Binder substitutions against a surface antigen domain-containing protein from Pseudomonadota

A phenylalanine near the end of the target chain lies on a strand where two helices of the starting binder meet it. Around it are other aromatic side chains, a methionine and a helix bearing acidic residues. The target is a surface antigen domain-containing protein from Pseudomonadota, possibly a single domain of it, and the binder is a three-helix miniprotein of 69 residues.

Target sequence: MRAVEFATIAAIVMVSIAPSAYSQALGFMDYSPIAYYTTEDNRIADEAGLDALDNYADMTVRKWSNPATGASGTITPLETYSNEAGHTCRKARAIDRTTSPPLQGQFTFHLCKDPEKGWQFVKKK

Starting binder: QHYERMQAYLFLQKVVDQIVRANGGDPDLADRLIDILFEVMERAKSDDAEDAKRRREEFARRVEAELAQ

Predicted structure:
Amino acid sequence: MRAVEFATIAAIVMVSIAPSAYSQALGFMDYSPIAYYTTEDNRIADEAGLDALDNYADMTVRKWSNPATGASGTITPLETYSNEAGHTCRKARAIDRTTSPPLQGQFTFHLCKDPEKGWQFVKKK
Amino acid sequence: QHYERMQAYLFLQKVVDQIVRANGGDPDLADRLIDILFEVMERAKSDDAEDAKRRREEFARRVEAELAQ
């Protein structure tokens, strides 16, 4: 059996399940727990995130949940450092969960605290 | 500070990471998609549900245009 024949079979399968009109970005959004968070879920999670960034030591888990929806998650600061402007920066991990649909995800990210704007996501570590 | 903005940034950054991984982990692609994310978030005036939907749709359109290049 030649590699071309295997590649042909795989291409046929991929074409049948990934139509050209389907957005890759929209597809990933559908499988993220955050896509299913209500406005109140987001408010609770954002409050927990700000509390963790301002008040939690590195490696300390800040939990949140909304019993009304079954949404939950954590924010954990992982590393604290300063940028070139002297602002406090933190690397953090979020875990996000839903129960309907049952999804979970995690992501590591960075923020720096601007004196006027507060915590701002930054592009690079 | 508006609490909903943190989850909005986190959501789109996670989507960028997944797209970049699906496209070979290209750091130039990652940089361009993060630029799109920040531009979309800077245009947003509020974090209400209607603005969040428009923001996600605009982000998706710009990302697909970038991938088509």

All structures and binding outcomes here are computed predictions, not laboratory measurements. Each trial alters the running best, and its substitutions are carried forward only where stated.

1. R56I replaces an arginine in binder helix 3 that rests against target M29. Introducing it sharply lowers predicted affinity. The variant cannot be placed reliably on the target, which suggests that a short, branched side chain cannot supply arginine's reach or charge.

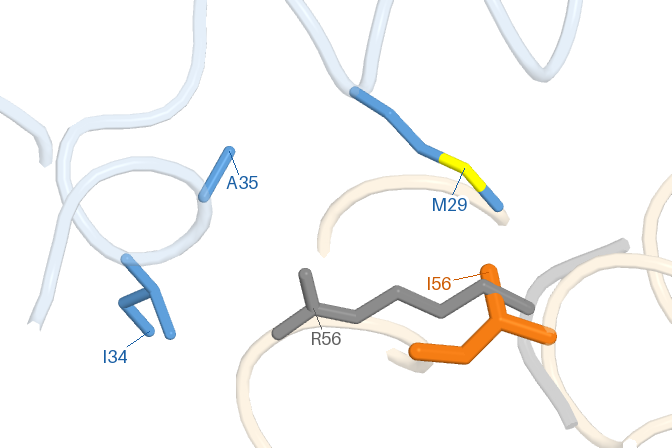
R56I laid onto the earlier pose, with the old side chain gray, the new one orange, and target M29, I34 and A35 blue. Each close-up shows one of several predicted models, with close polar atoms joined by dashes; the discussion ignores those that don't recur across predictions.

2. Y9W enlarges a binder ring that contacts the target's phenylalanine F121, while L67N replaces a leucine that grazes target Q24. The variant is predicted to bind far less readily. No dependable pose emerges, and either the bulkier ring or the loss of a helix-favoring leucine could be responsible.

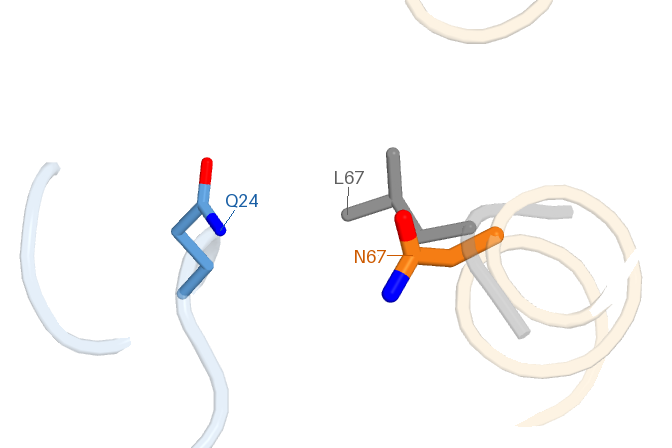
L67N laid onto the earlier pose, near target Q24.

3. L12A trims a helix 1 leucine that only brushes target M29. The variant is expected to fall far short of the running best. Its placement becomes uncertain; since the leucine makes so little target contact, it may serve mainly to brace the binder's own helices.

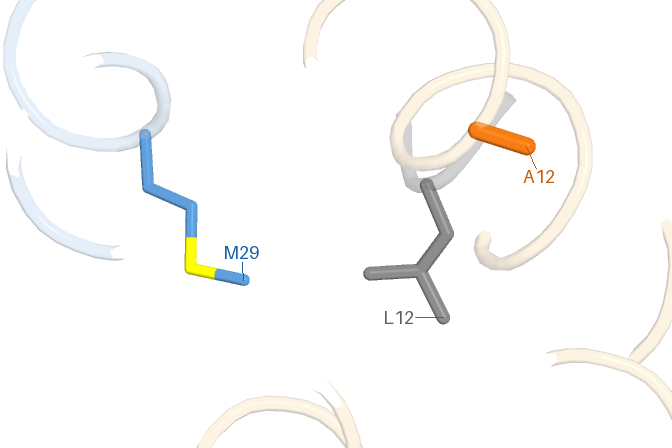
L12A laid onto the earlier pose, near target M29.

4. Q1K changes the binder's first residue, which has no lasting target contact, and Q13L changes a glutamine lying against target F107 and F121. By the model's reckoning this is a stronger binder, and both substitutions are carried forward. L13 keeps both aromatic partners, K1 skims target E116, K117 and G118, and binder Q7 gains a hydrogen bond to target D96. Leucine plausibly suits the rings better than an amide does, although neither substitution is tested alone.

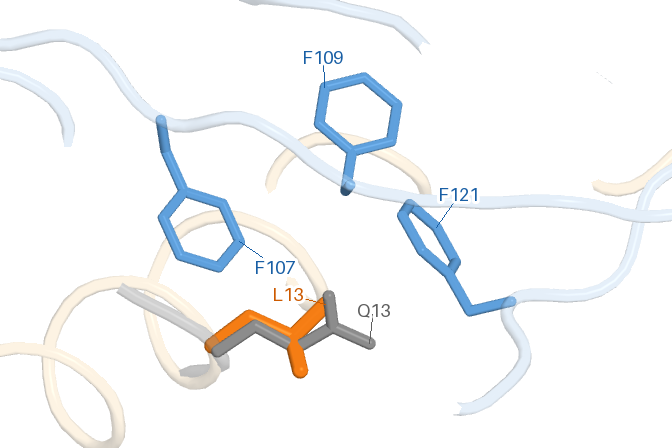
Q13L beside target F107, F109 and F121.

5. L13D puts a carboxylate where leucine meets target F107 and F121, and F38L removes a helix 2 ring that also meets F121. The binding outlook is likely strongly negative. No reliable complex is found. Burying a charge against aromatic rings is probably costly, and the smaller residue at 38 may add to the loss.

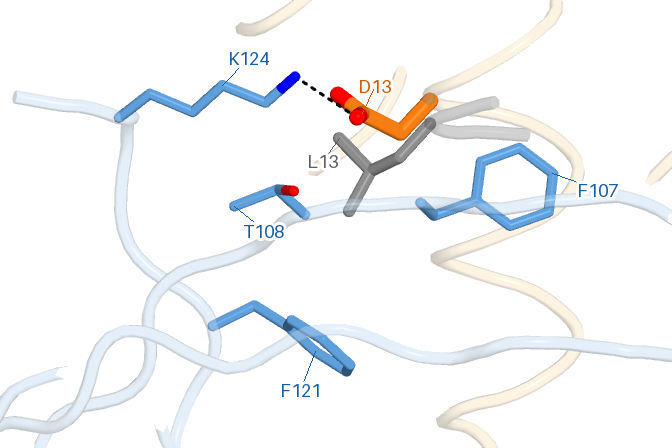
L13D with target F107, T108, F121 and K124.

6. K1E and E4R reverse two binder charges, the first lightly touching target E116, K117 and G118, the second target D46. Following these substitutions, modelled binding is greatly reduced. Neither new side chain holds a target contact, and binder M6 loses its backbone hydrogen bond to D46. Repulsion between E1 and target E116 may contribute, but the two effects cannot be separated.

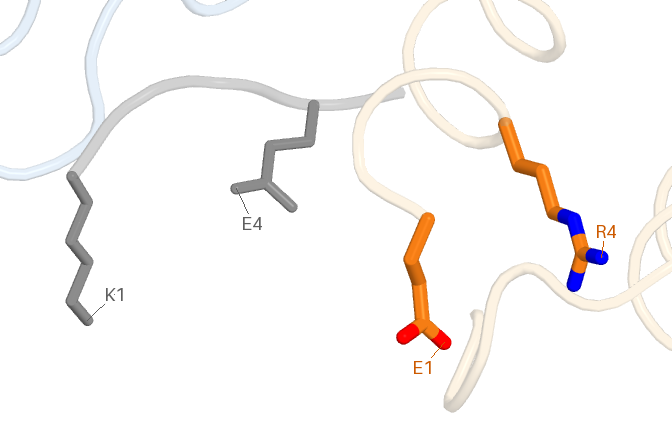
K1E and E4R, with the old binder laid onto the new pose and no target residue close enough to draw.

7. Y9V removes a ring adjoining target F121, and D31N neutralizes an aspartate at the fringe of target K123. Introducing the pair lowers predicted affinity. Both contacts persist, although binder Q7 loses its bond to target D96. Valine may cover F121 less fully, or the lost charge may weaken attraction to K123.

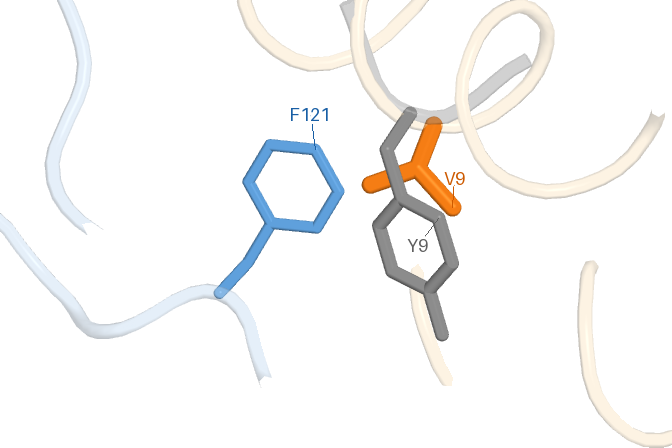
Y9V beside target F121.

8. Q7D replaces a glutamine that contacts target N42, A45 and D46 and hydrogen-bonds to D96; L13I reshapes the leucine on target F107 and F121. The binder is now predicted to bind less readily. I13 additionally reaches target F109, but D7 sits close to the like charge of D46, making repulsion a plausible cause.

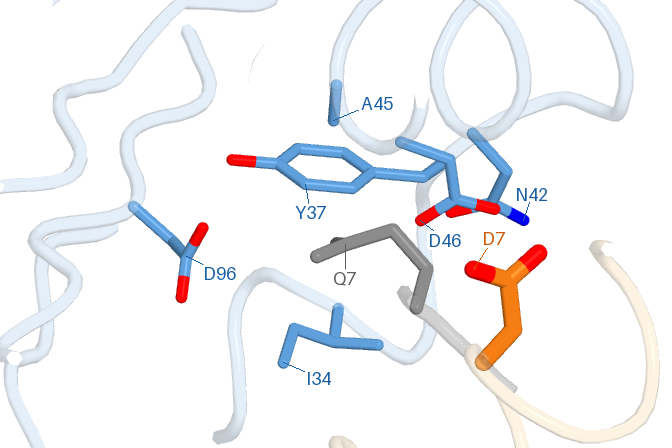
Q7D among target N42, A45, D46 and D96.

9. E64W replaces a helix 3 glutamate in glancing contact with target S23 and Q24. The variant is expected to fall well below the running best, a large loss. The tryptophan lies against target A18 and Y22, while binder Q7 loses its bond to target D96. These contacts do not explain the size of the drop.

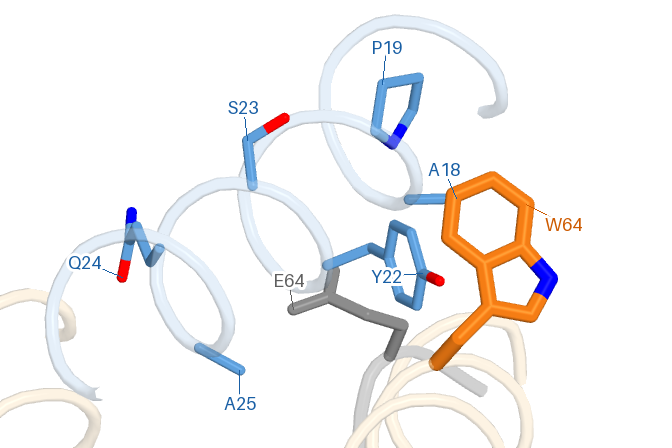
E64W near target A18, Y22, S23 and Q24.

10. F11Y adds a hydroxyl to the binder ring nestled among target M29, S32, I34 and A35. The model rates this a weaker binder. Tyrosine keeps those neighbors and hydrogen-bonds to the M29 backbone, while binder V15 loses target A25. The new bond may not repay the cost of stripping water from the hydroxyl.

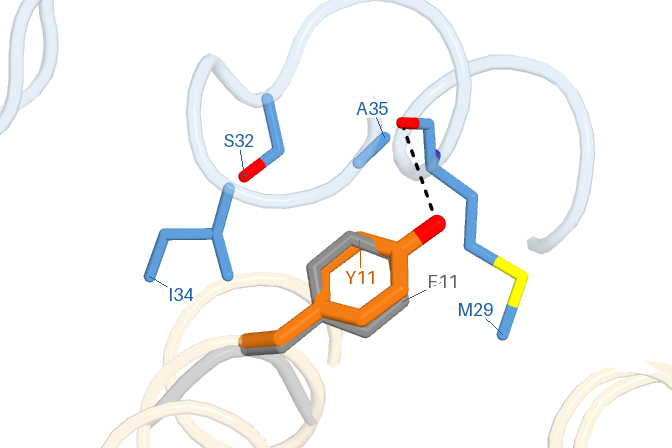
F11Y among target M29, S32, I34 and A35.

11. F38M replaces the helix 2 ring on target F121, and V63M lengthens a valine that just reaches target A25. The binding outlook is likely negative. M38 retains F121 and M63 meets target A21 and A25, but binder F59 and A60 lose target M29 and L26, respectively. A flexible chain may replace the ring poorly, or M63 may displace helix 3.

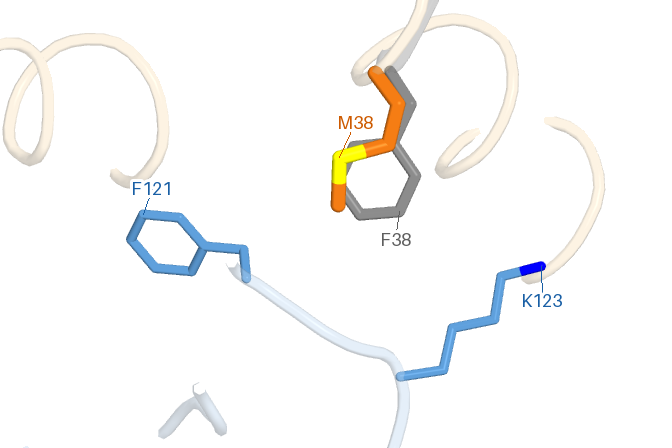
F38M beside target F121 and K123.

12. L12E puts a charge in place of the leucine at the edge of target M29. Following this substitution, computed binding is greatly reduced. As with alanine, no trustworthy pose results, supporting the inference that the binder needs nonpolar bulk here.

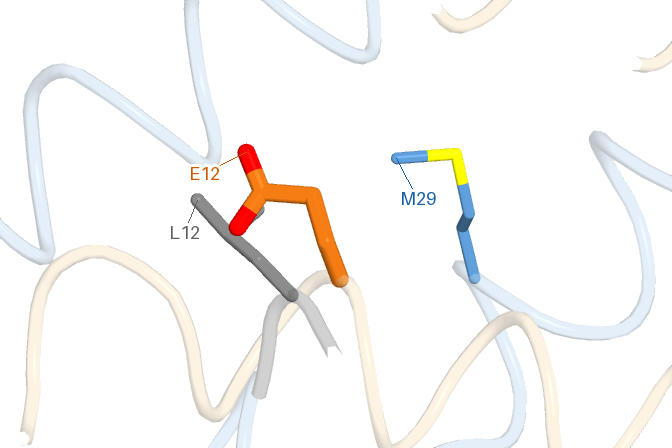
L12E near target M29.

13. E4Y replaces a glutamate in marginal contact with target D46. Introducing it leaves predicted affinity about the same, and it is not kept. Tyrosine lies along target T39, N42 and R43, but binder Q7 loses its bond to target D96, so gain and loss may cancel.

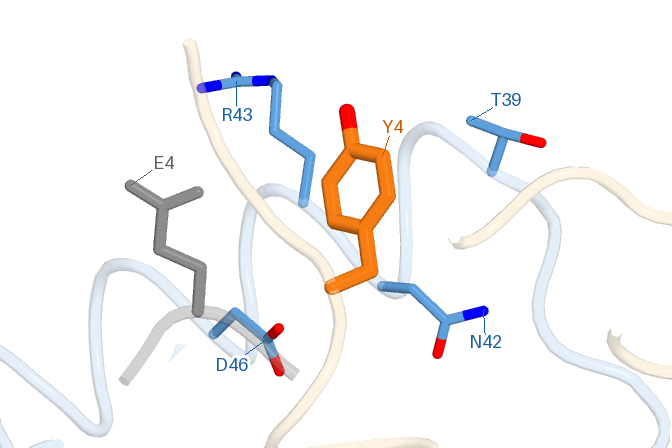
E4Y near target T39, N42, R43 and D46, with the old binder laid onto the new pose.

14. Q7E turns an amide into a carboxylate at the position contacting target N42, A45, D46 and D96. The binder is now predicted to bind far less readily. The pose shifts, the glutamine's hydrogen bonds disappear, and E7 lies near D46. As in trial 8, an acid appears to be repelled here, and this time the substitution stands alone.

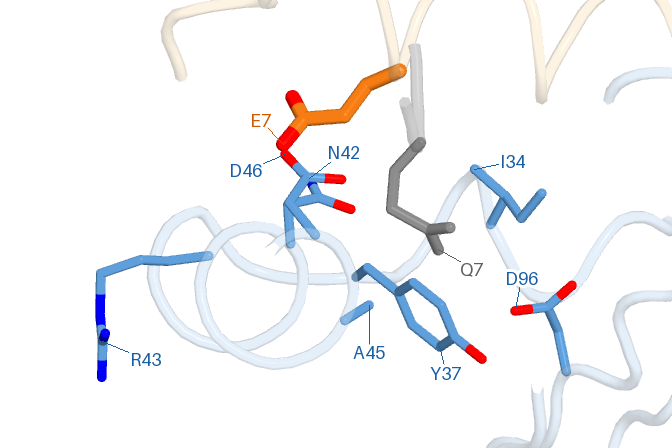
Q7E among target N42, A45, D46 and D96.

15. K14D exchanges a helix 1 lysine lying against target F107 for a short acid. The variant is expected to surpass the running best by a wide margin, and K14D is carried forward. D14 retains F107 and hydrogen-bonds to target S32. The start of the helix also resettles: binder H2 bonds to target D46 and binder Y3 meets target T39 and N42, while M6 and Q7 give up some contacts. The serine bond probably helps anchor the helix, though the resettling may also contribute.

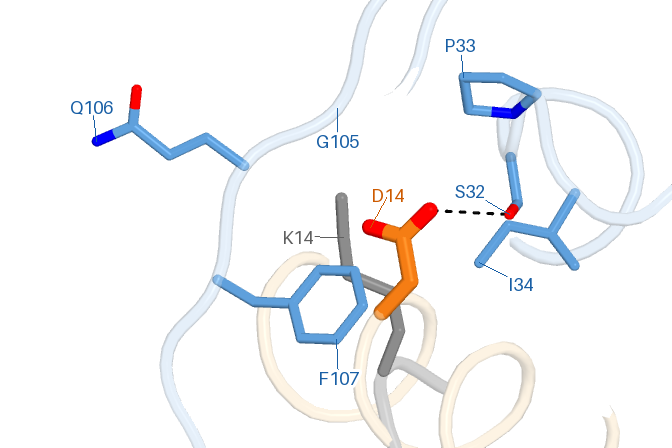
K14D with target S32, P33, I34 and F107.

16. A68D changes an alanine near the binder's end that has no persistent target contact. The model finds the variant about as good as the running best, which is retained. Binder H2 loses its bond to target D46, and D68 finds no steady partner, probably because it lies outside the interface.

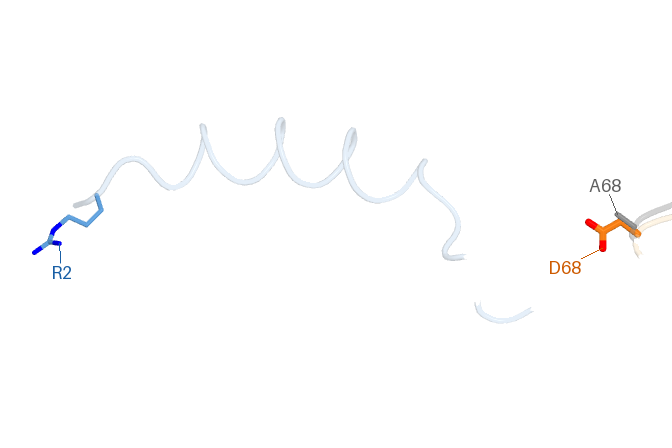
A68D with target R2.

17. Q7F replaces the glutamine now hydrogen-bonded to target N42, and E64Y replaces a glutamate now bonded to the backbone of target Q24 and A25. The binding outlook is likely negative. F7 contacts target N42, A45 and D46, and Y64 contacts target A21 and Y22, but neither keeps those hydrogen bonds. Ring contact seems a poor exchange at one or both positions.

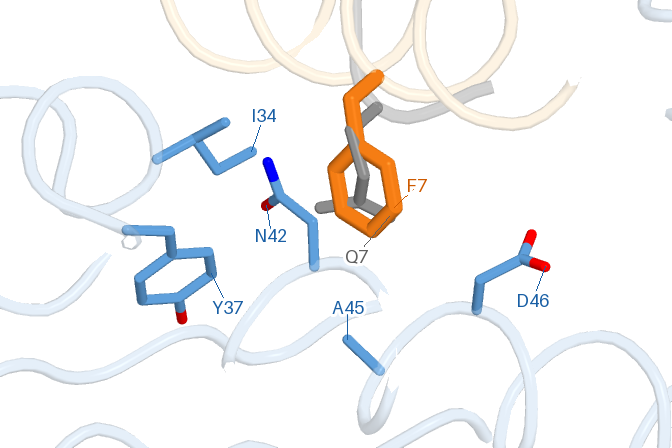
Q7F among target N42, A45 and D46.

18. Y9K replaces the tyrosine against target F121. Following this substitution, modelled binding is reduced. Lysine still reaches F121, but the contacts that binder H2 and Y3 gained in trial 15 are lost. A flexible, charged chain probably seats the helix less well than tyrosine does.

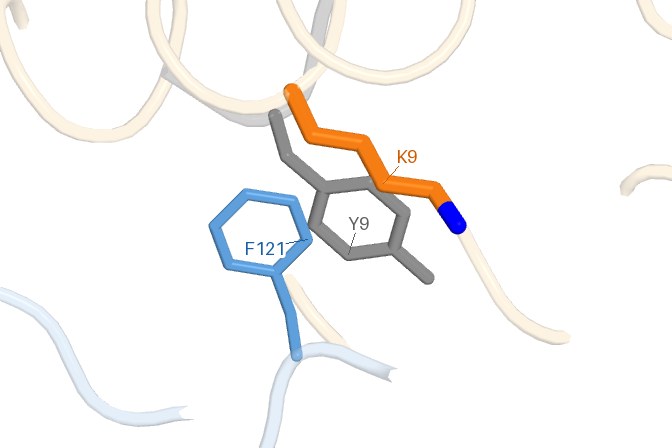
Y9K beside target F121.

19. H2N replaces a histidine that hydrogen-bonds to target D46 and touches target L50. Introducing it keeps predicted affinity about level, and the running best stands. Asparagine holds neither contact, suggesting that both are dispensable.

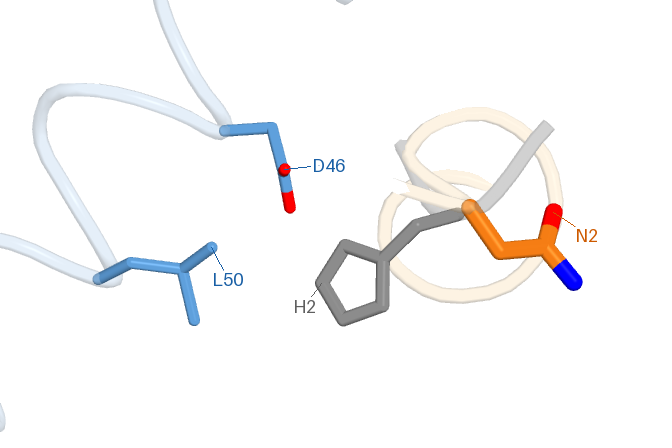
H2N near target D46 and L50.

The best design overall comes from trial 15 and carries Q1K, Q13L and K14D. It is predicted to bind far better than the starting design, with a confidently modelled interface.

Final binder: KHYERMQAYLFLLDVVDQIVRANGGDPDLADRLIDILFEVMERAKSDDAEDAKRRREEFARRVEAELAQ

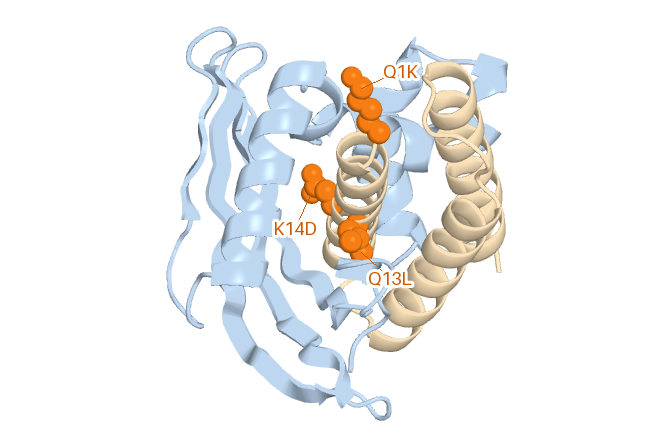
The final complex, with the target pale blue, the binder pale orange and the side chains that differ from the start as orange spheres.

The predictions favor a binder that covers target F107, F109 and F121 with nonpolar and aromatic side chains, here M6, Y9, L10, L13 and F38. Next to this patch they favor phenylalanine over tyrosine at binder position 11, against target M29 and I34, and aspartate at 14, able to accept a hydrogen bond from target S32. Glutamine is preferred at binder position 7, near target N42 and D46, and glutamate at 64, beside the backbone of target Q24 and A25. Binder L12 and R56 are worth preserving despite their modest target contact, whereas positions 2, 4 and 68 each tolerate at least one substitution.

The predictions disfavor an acid at binder position 7 or 12, and probably at 13, as well as a small residue at 12, lysine at 9 and tryptophan at 64. Added contact alone does not improve predicted binding: the favored side chains are nonpolar against the target's rings, with hydrogen-bonding groups placed at the polar margins.